Substitutions in a minibinder against a bacterial YbaK-family domain

The target is a bacterial YbaK/aminoacyl-tRNA synthetase-associated domain-containing protein.

Target sequence: MLSAENNRVETMVTKFLESRGVRFRIKPHENDVFTCEDAARERGVRLSQIVKCMIGRDPSGDVHVMLIPGDTILKLKRVRQLAGGIRIDLVPPDTIAKEMGLIVGAISPVQLIGRAKFYMDHHIFNEKWVDISAGIPRAGIELASEDLCAVLSAIRGDIISTSHSS

Starting binder sequence: GEKERRAKLKTISRWFLPQVEVYELDERDKKQLKRIARYYSKYADFPIFKEVLDTVREYANGKISKKEAVKRLKKIIKKFD

Predicted structure:
């Protein structure tokens, strides 16, 4: 890859996955993406294939990353149970982005490897192919759900809520 | 720029929605939610975002129900567009 003429997307995320031999497909966006619905539209995938990356912190200051399907909502109480009773609180996205040098709305779980413990909702594996951020608003990455789990060394569990609003 | 700031505040506003809608919040969680809303008061010069913060605080203080807070937040967040 020595030619610069094709506007290829290369980020820390793509380089890391390449270095680990993980197969993936780069999904460039025509427009910057900040929501799961816009990501699904821009990448031409189902919302259930989008993986939401939610970040929390425990009382010791350790970082926890929860991955759930884009059409679902996190149930934090279940993450606590899965973590063995650790009181994990969600961190506002701009706070963690500032601390870690990340872009709000474009945080990739790959950027947090070695810096967090990962939890993946079981329903992610209903999709063979899933999409995550490439670490920038202009692109996503598609890879096998099992490869994502393996590269993150994620703990699997049931961590989503029903979509009831009451 | 101004477009970037608007997008960031919309993202933060959308972060508040699941805190109210789906999380089983105890007293400690509601206290933490108020602390976070206070942290974000530095952006309350943006009126739509101030509406978000006011709604979150009313919910955390028991002034409105979960159902009412969710209804308001969804309506307010649409105003960003």

All structures here are computed, as is every verdict on whether a change strengthens, weakens or maintains binding; none is measured.

The first step applies Asp29→Ile to the starting binder, which serves as the template. Asp29, in the second helix, forms a salt bridge with target Arg87 and lies near the like-charged target Asp89. The substitution is predicted to be deleterious, and no reliable binding mode emerges. This template may depend on the salt bridge, which isoleucine cannot form.

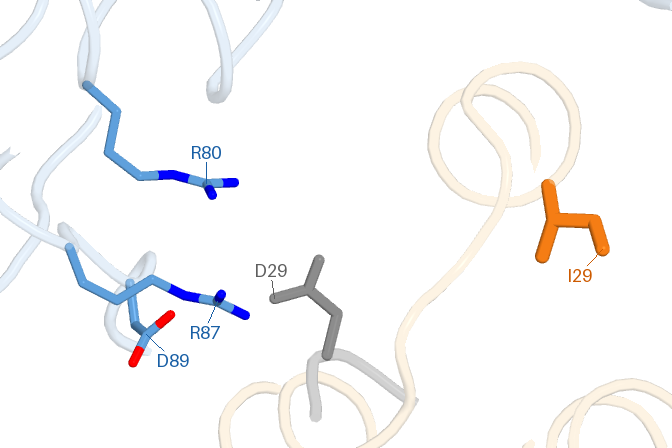
Binder Asp29→Ile beside target Arg80, Arg87 and Asp89, with the old side chain gray, the new one orange and target residues blue. Dashes in these pictures mark polar contacts in a single prediction; the text goes by what most predictions agree on, which may be fewer bonds.

Glu24→Pro alters the loop between the binder's first two helices, where the glutamate rests against target Lys75. The prediction is deleterious, with the binder's placement uncertain. Proline removes a charge complementary to lysine and also restricts the backbone, and either could be responsible.

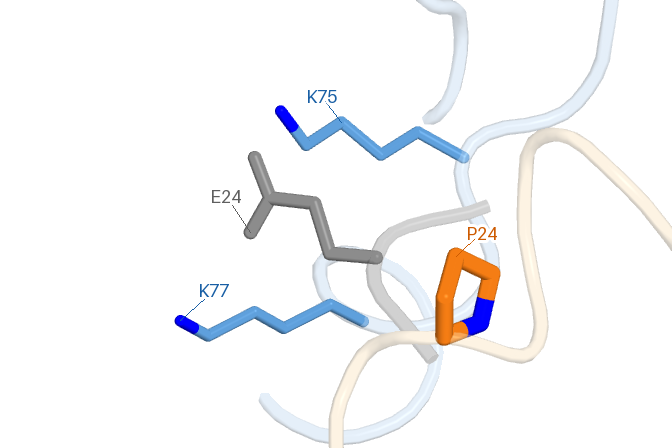
Binder Glu24→Pro near target Lys75 and Lys77.

Tyr40→Trp replaces a second-helix residue that lies against target Pro92 and Asp94 and hydrogen-bonds to the latter. A deleterious effect is predicted, and the complex is no longer well defined. Tryptophan remains aromatic, but its larger ring probably cannot put a donor where the tyrosine hydroxyl sat.

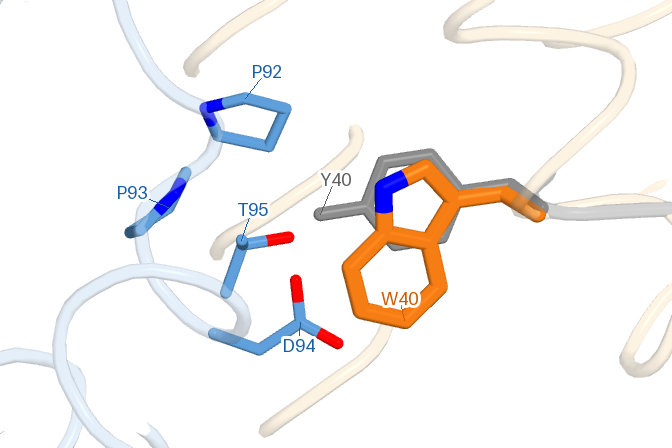
Binder Tyr40→Trp with target Pro92, Pro93, Asp94 and Thr95.

The next step is Trp15→Glu in the first helix, whose indole covers target Leu90, Val91, Pro92 and Pro93. It is predicted to be deleterious and yields no dependable docking. A smaller, charged side chain is presumably a poor cover for this nonpolar stretch.

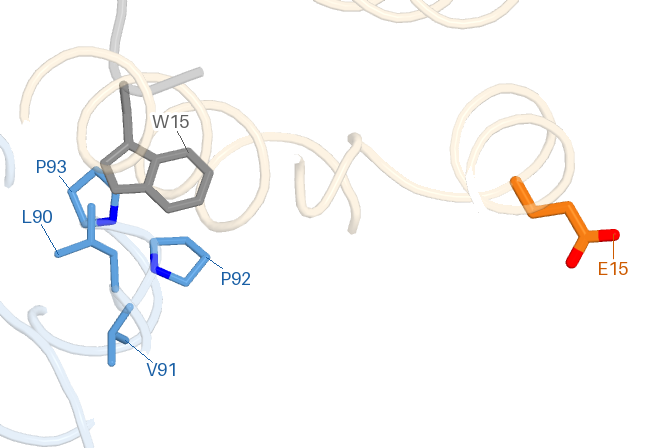
Binder Trp15→Glu against target Leu90, Val91, Pro92 and Pro93.

Ile36→Tyr enlarges a second-helix side chain in contact with target Pro92. The predicted effect is neutral, so the template keeps isoleucine. Tyrosine also meets Pro92, but the binder shifts: its Thr11 reaches target Pro93, its Arg14 pairs with target Glu37, its Glu4 approaches the like-charged target Asp32, and its Tyr23 leaves target Leu74. These gains and losses may cancel.

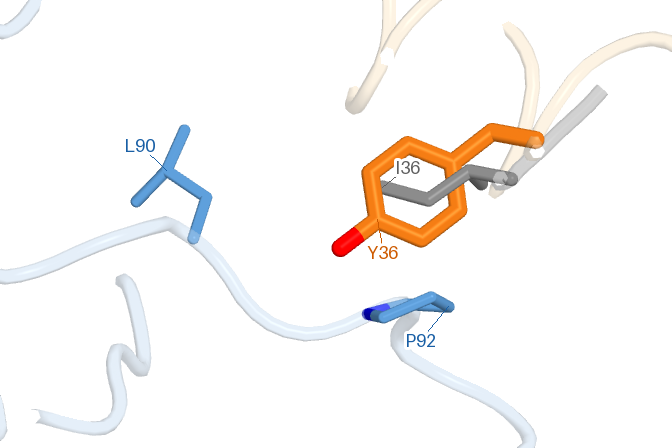
Binder Ile36→Tyr beside target Leu90 and Pro92.

Ile12→Phe changes a first-helix residue that only grazes target Asp94. The step is predicted to be deleterious, with no trustworthy arrangement of the two chains. So marginal a contact does not explain the result, although the ring may crowd its surroundings.

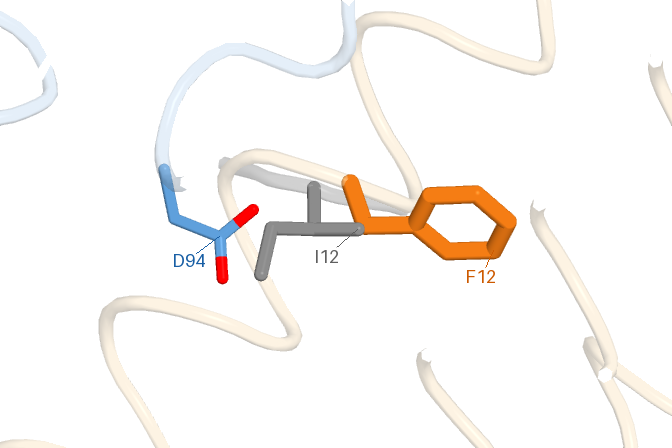
Binder Ile12→Phe near target Asp94.

Tyr23→Phe removes the hydroxyl from a loop residue nestled against target Leu74, Lys75, Leu76 and Leu90. The outcome is predicted to be deleterious, and the binding mode becomes uncertain. The hydroxyl has no evident hydrogen bond to the target, so the contacts leave this unexplained.

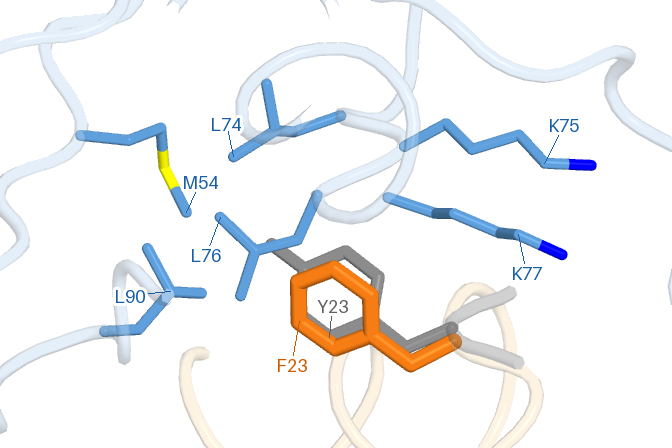
Binder Tyr23→Phe among target Met54, Leu74, Lys75, Leu76, Lys77 and Leu90.

Tyr40→Asn puts a short amide in place of the phenol that contacts target Pro92 and Asp94. This is predicted to be deleterious, leaving no convincing complex. Asparagine can donate hydrogen bonds, but it likely lacks the reach and packing surface of tyrosine.

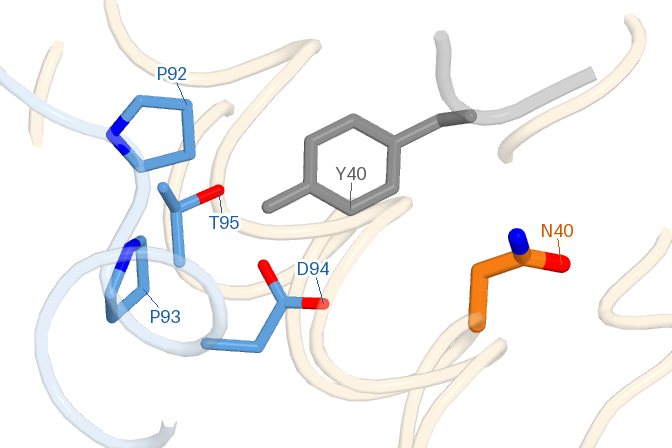
Binder Tyr40→Asn with target Pro92, Pro93, Asp94 and Thr95.

Near the end of the first helix, Glu21→Pro replaces a residue that brushes target Ile73. The substitution is predicted to be deleterious, and the binder finds no secure placement. With so little contact to lose, distortion of the helix by proline is a plausible cause.

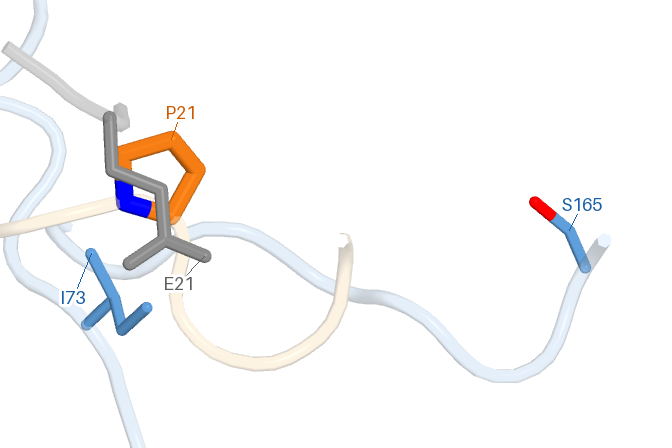
Binder Glu21→Pro near target Ile73 and Ser165.

Asp29→Gln exchanges the salt-bridge partner of target Arg87 for an uncharged amide. A deleterious result is predicted, again without a reliable complex. Since polar and nonpolar replacements fare alike, the negative charge seems to matter in this template.

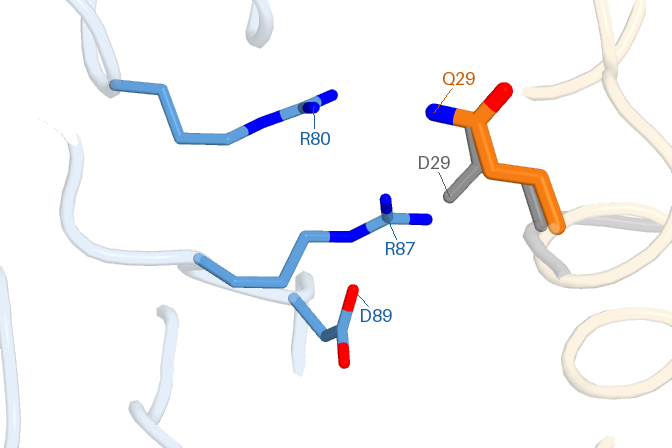
Binder Asp29→Gln beside target Arg80, Arg87 and Asp89.

Glu21→Gln removes the charge from the residue that skims target Ile73. It is predicted to be neutral and is not retained. Glutamine makes the same faint contact, which suggests that the trouble with proline lies in the backbone and that the charge is dispensable.

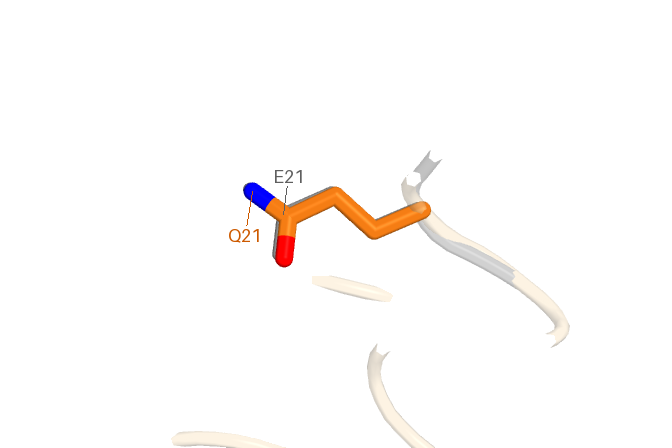
Binder Glu21→Gln, with no target residue close enough to be drawn.

Arg28→His acts on a second-helix residue that leans on target Arg87 despite their shared positive charge. The prediction is neutral, and the template stays as it is. Histidine keeps that contact, avoids the like-charge pairing and hydrogen-bonds to target Asp89. Why this brings no net gain is unclear from the contacts.

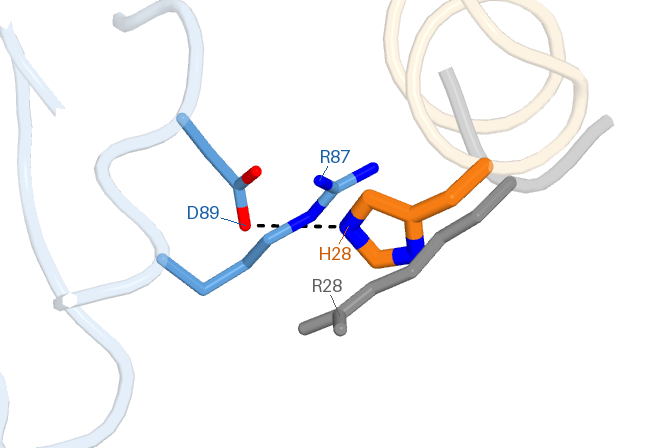
Binder Arg28→His with target Arg87 and Asp89.

Tyr40→Lys offers a positive charge where the tyrosine lies on target Pro92 and hydrogen-bonds to target Asp94. The step is predicted to be deleterious, with docking left unresolved. A possible salt bridge from a flexible chain apparently cannot replace a rigid ring with a well-placed hydroxyl.

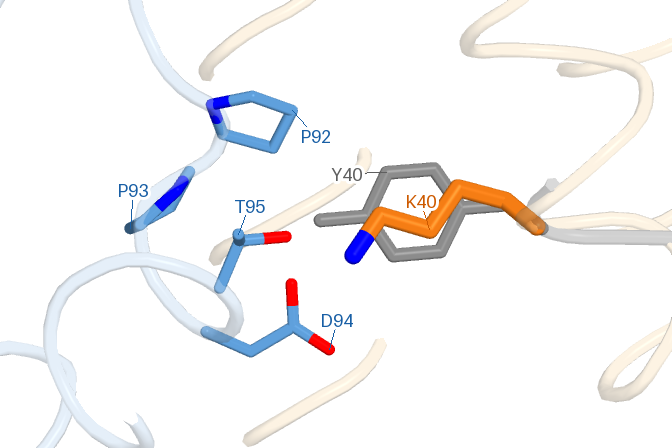
Binder Tyr40→Lys with target Pro92, Pro93, Asp94 and Thr95.

Pro18→Thr replaces a proline within the first helix that makes only glancing contact with target Ile73. The substitution is predicted to be strongly beneficial, and this variant becomes the template. Thr18 settles against target Met54. Elsewhere, binder Ile12 meets target Pro93, binder Trp15 hydrogen-bonds to the backbone of target Val91, and binder Asp26 pairs with target Arg80, while binder Tyr40 loses contact with target Pro92. Threonine restores the backbone NH that proline lacks, which may let the helix seat better and would account for such widespread changes.

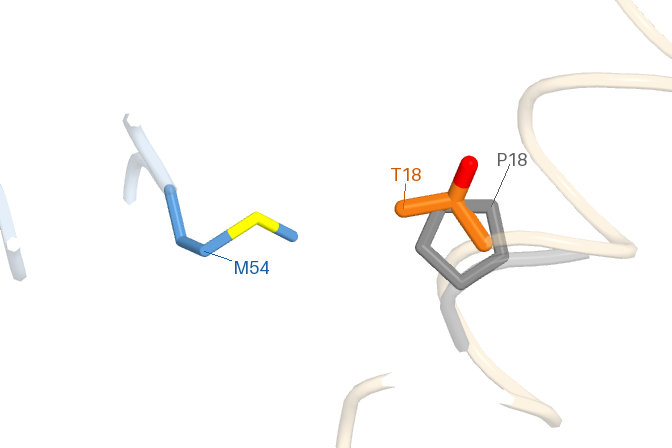
Binder Pro18→Thr beside target Met54.

Ile76→Val shortens a residue in the binder's fourth helix that has no persistent contact with the target. Its predicted effect is neutral, and it is set aside. Valine likewise stays clear of the interface, and the fold seems to tolerate one carbon fewer.

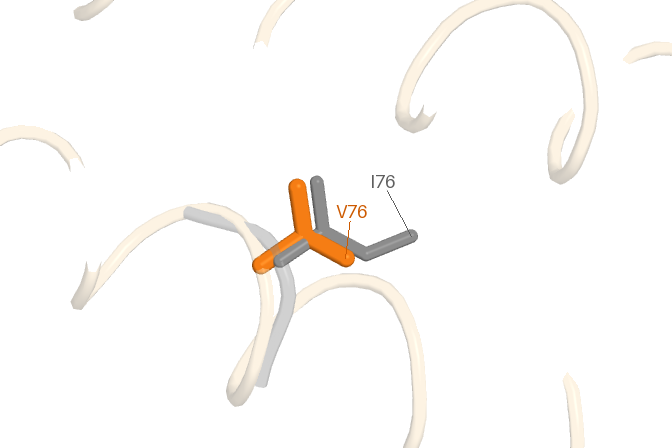
Binder Ile76→Val, with no target residue within drawing range.

Gln32→Leu concerns a second-helix residue that, in the current template, contacts target Asp89 and Leu90 and hydrogen-bonds to the Leu90 backbone. The step is predicted to be neutral, so glutamine remains. Leucine touches the same residues without the hydrogen bond, and binder Leu25 now reaches target Leu90. Added nonpolar contact may offset the lost polar one.

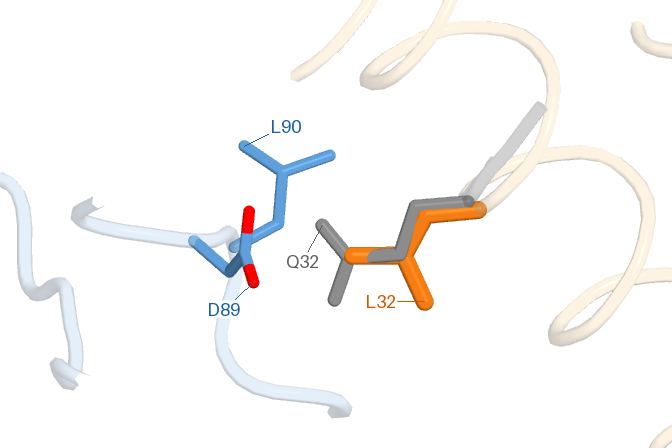
Binder Gln32→Leu against target Asp89 and Leu90.

Asp29→Ile is now applied to the Thr18 template, in which the aspartate forms salt bridges with target Arg80 and Arg87 and remains near target Asp89. Here it is predicted to be beneficial, and it joins the template. Ile29 lies against target Leu90, which binder Trp15 and Ile36 now contact too, and binder Arg28 pairs with target Asp89. In exchange, binder Asp26 loses its salt bridges to both target arginines, and binder Gln32 loses its hydrogen bond to the Leu90 backbone. Only residue 18 distinguishes this variant from that of the first step. With the first helix better anchored, a nonpolar cluster around Leu90 is presumably worth more than the ion pairs it displaces.

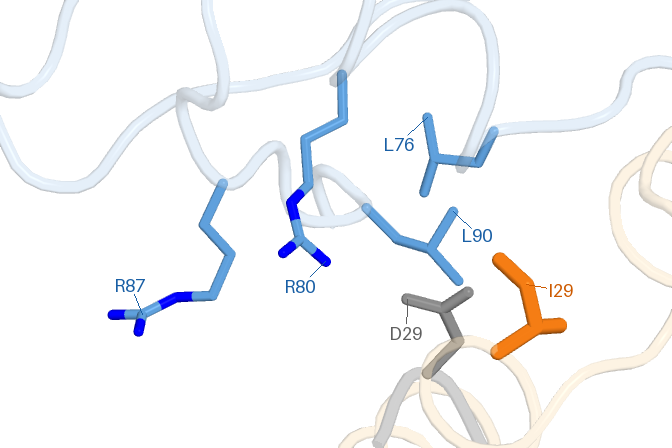
Binder Asp29→Ile among target Leu76, Arg80, Arg87 and Leu90.

Tyr40→Met replaces a ring that now rests on target Pro93 and Asp94, hydrogen-bonding to both the side chain and backbone of Asp94. The substitution is predicted to be strongly deleterious and is not kept. Methionine holds no lasting contact, and the binder moves. Its Ala7, Lys10 and Arg14 engage target Phe34, Asp38 and Thr35, respectively, while its Ile12, Arg14 and Trp15 part from target Pro93, Phe34 and Leu90. As with the other replacements here, the likely cause is the loss of a ring and hydroxyl that together fix this edge of the interface.

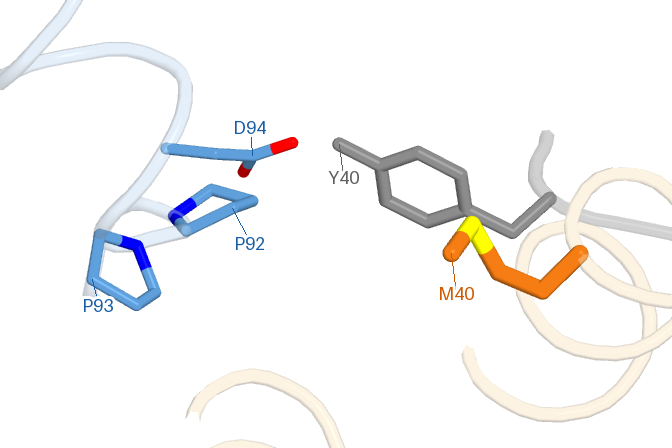
Binder Tyr40→Met with target Pro92, Pro93 and Asp94.

The best design overall carries Pro18→Thr and Asp29→Ile. Its modelled interface is well defined, and it is predicted to bind far better than the starting binder.

Final binder sequence: GEKERRAKLKTISRWFLTQVEVYELDERIKKQLKRIARYYSKYADFPIFKEVLDTVREYANGKISKKEAVKRLKKIIKKFD

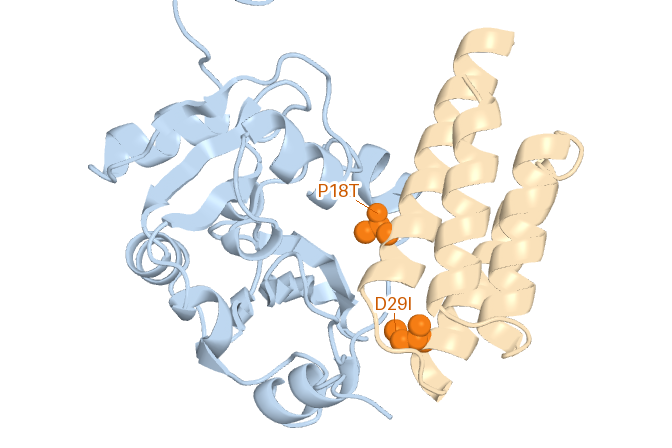
The final complex, with the target pale blue, the binder pale orange and the side chains that differ from the start as orange spheres.

For this target, the predictions favor nonpolar coverage of its Leu90 to Pro93 stretch, bordered by polar contacts. Binder Trp15 supplies a broad aromatic surface and a hydrogen bond to the target's Val91 backbone, while binder Tyr23, Ile29 and Ile36 gather around target Leu90. Binder position 40 favors tyrosine, with its ring and hydroxyl against target Asp94. Position 18 favors threonine over proline beside target Met54, and isoleucine at 29 is favored only once that threonine is present. In the binder's loop, Glu24 pairs with target Lys75, and the backbones of Val22 and Glu24 hydrogen-bond to target Leu74.

The predictions tolerate binder Gln21, His28, Leu32, Tyr36 and Val76 individually, without rewarding them. They argue against proline at binder positions 18, 21 and 24, glutamate at 15, phenylalanine at 12 or 23, and each replacement tried for Tyr40.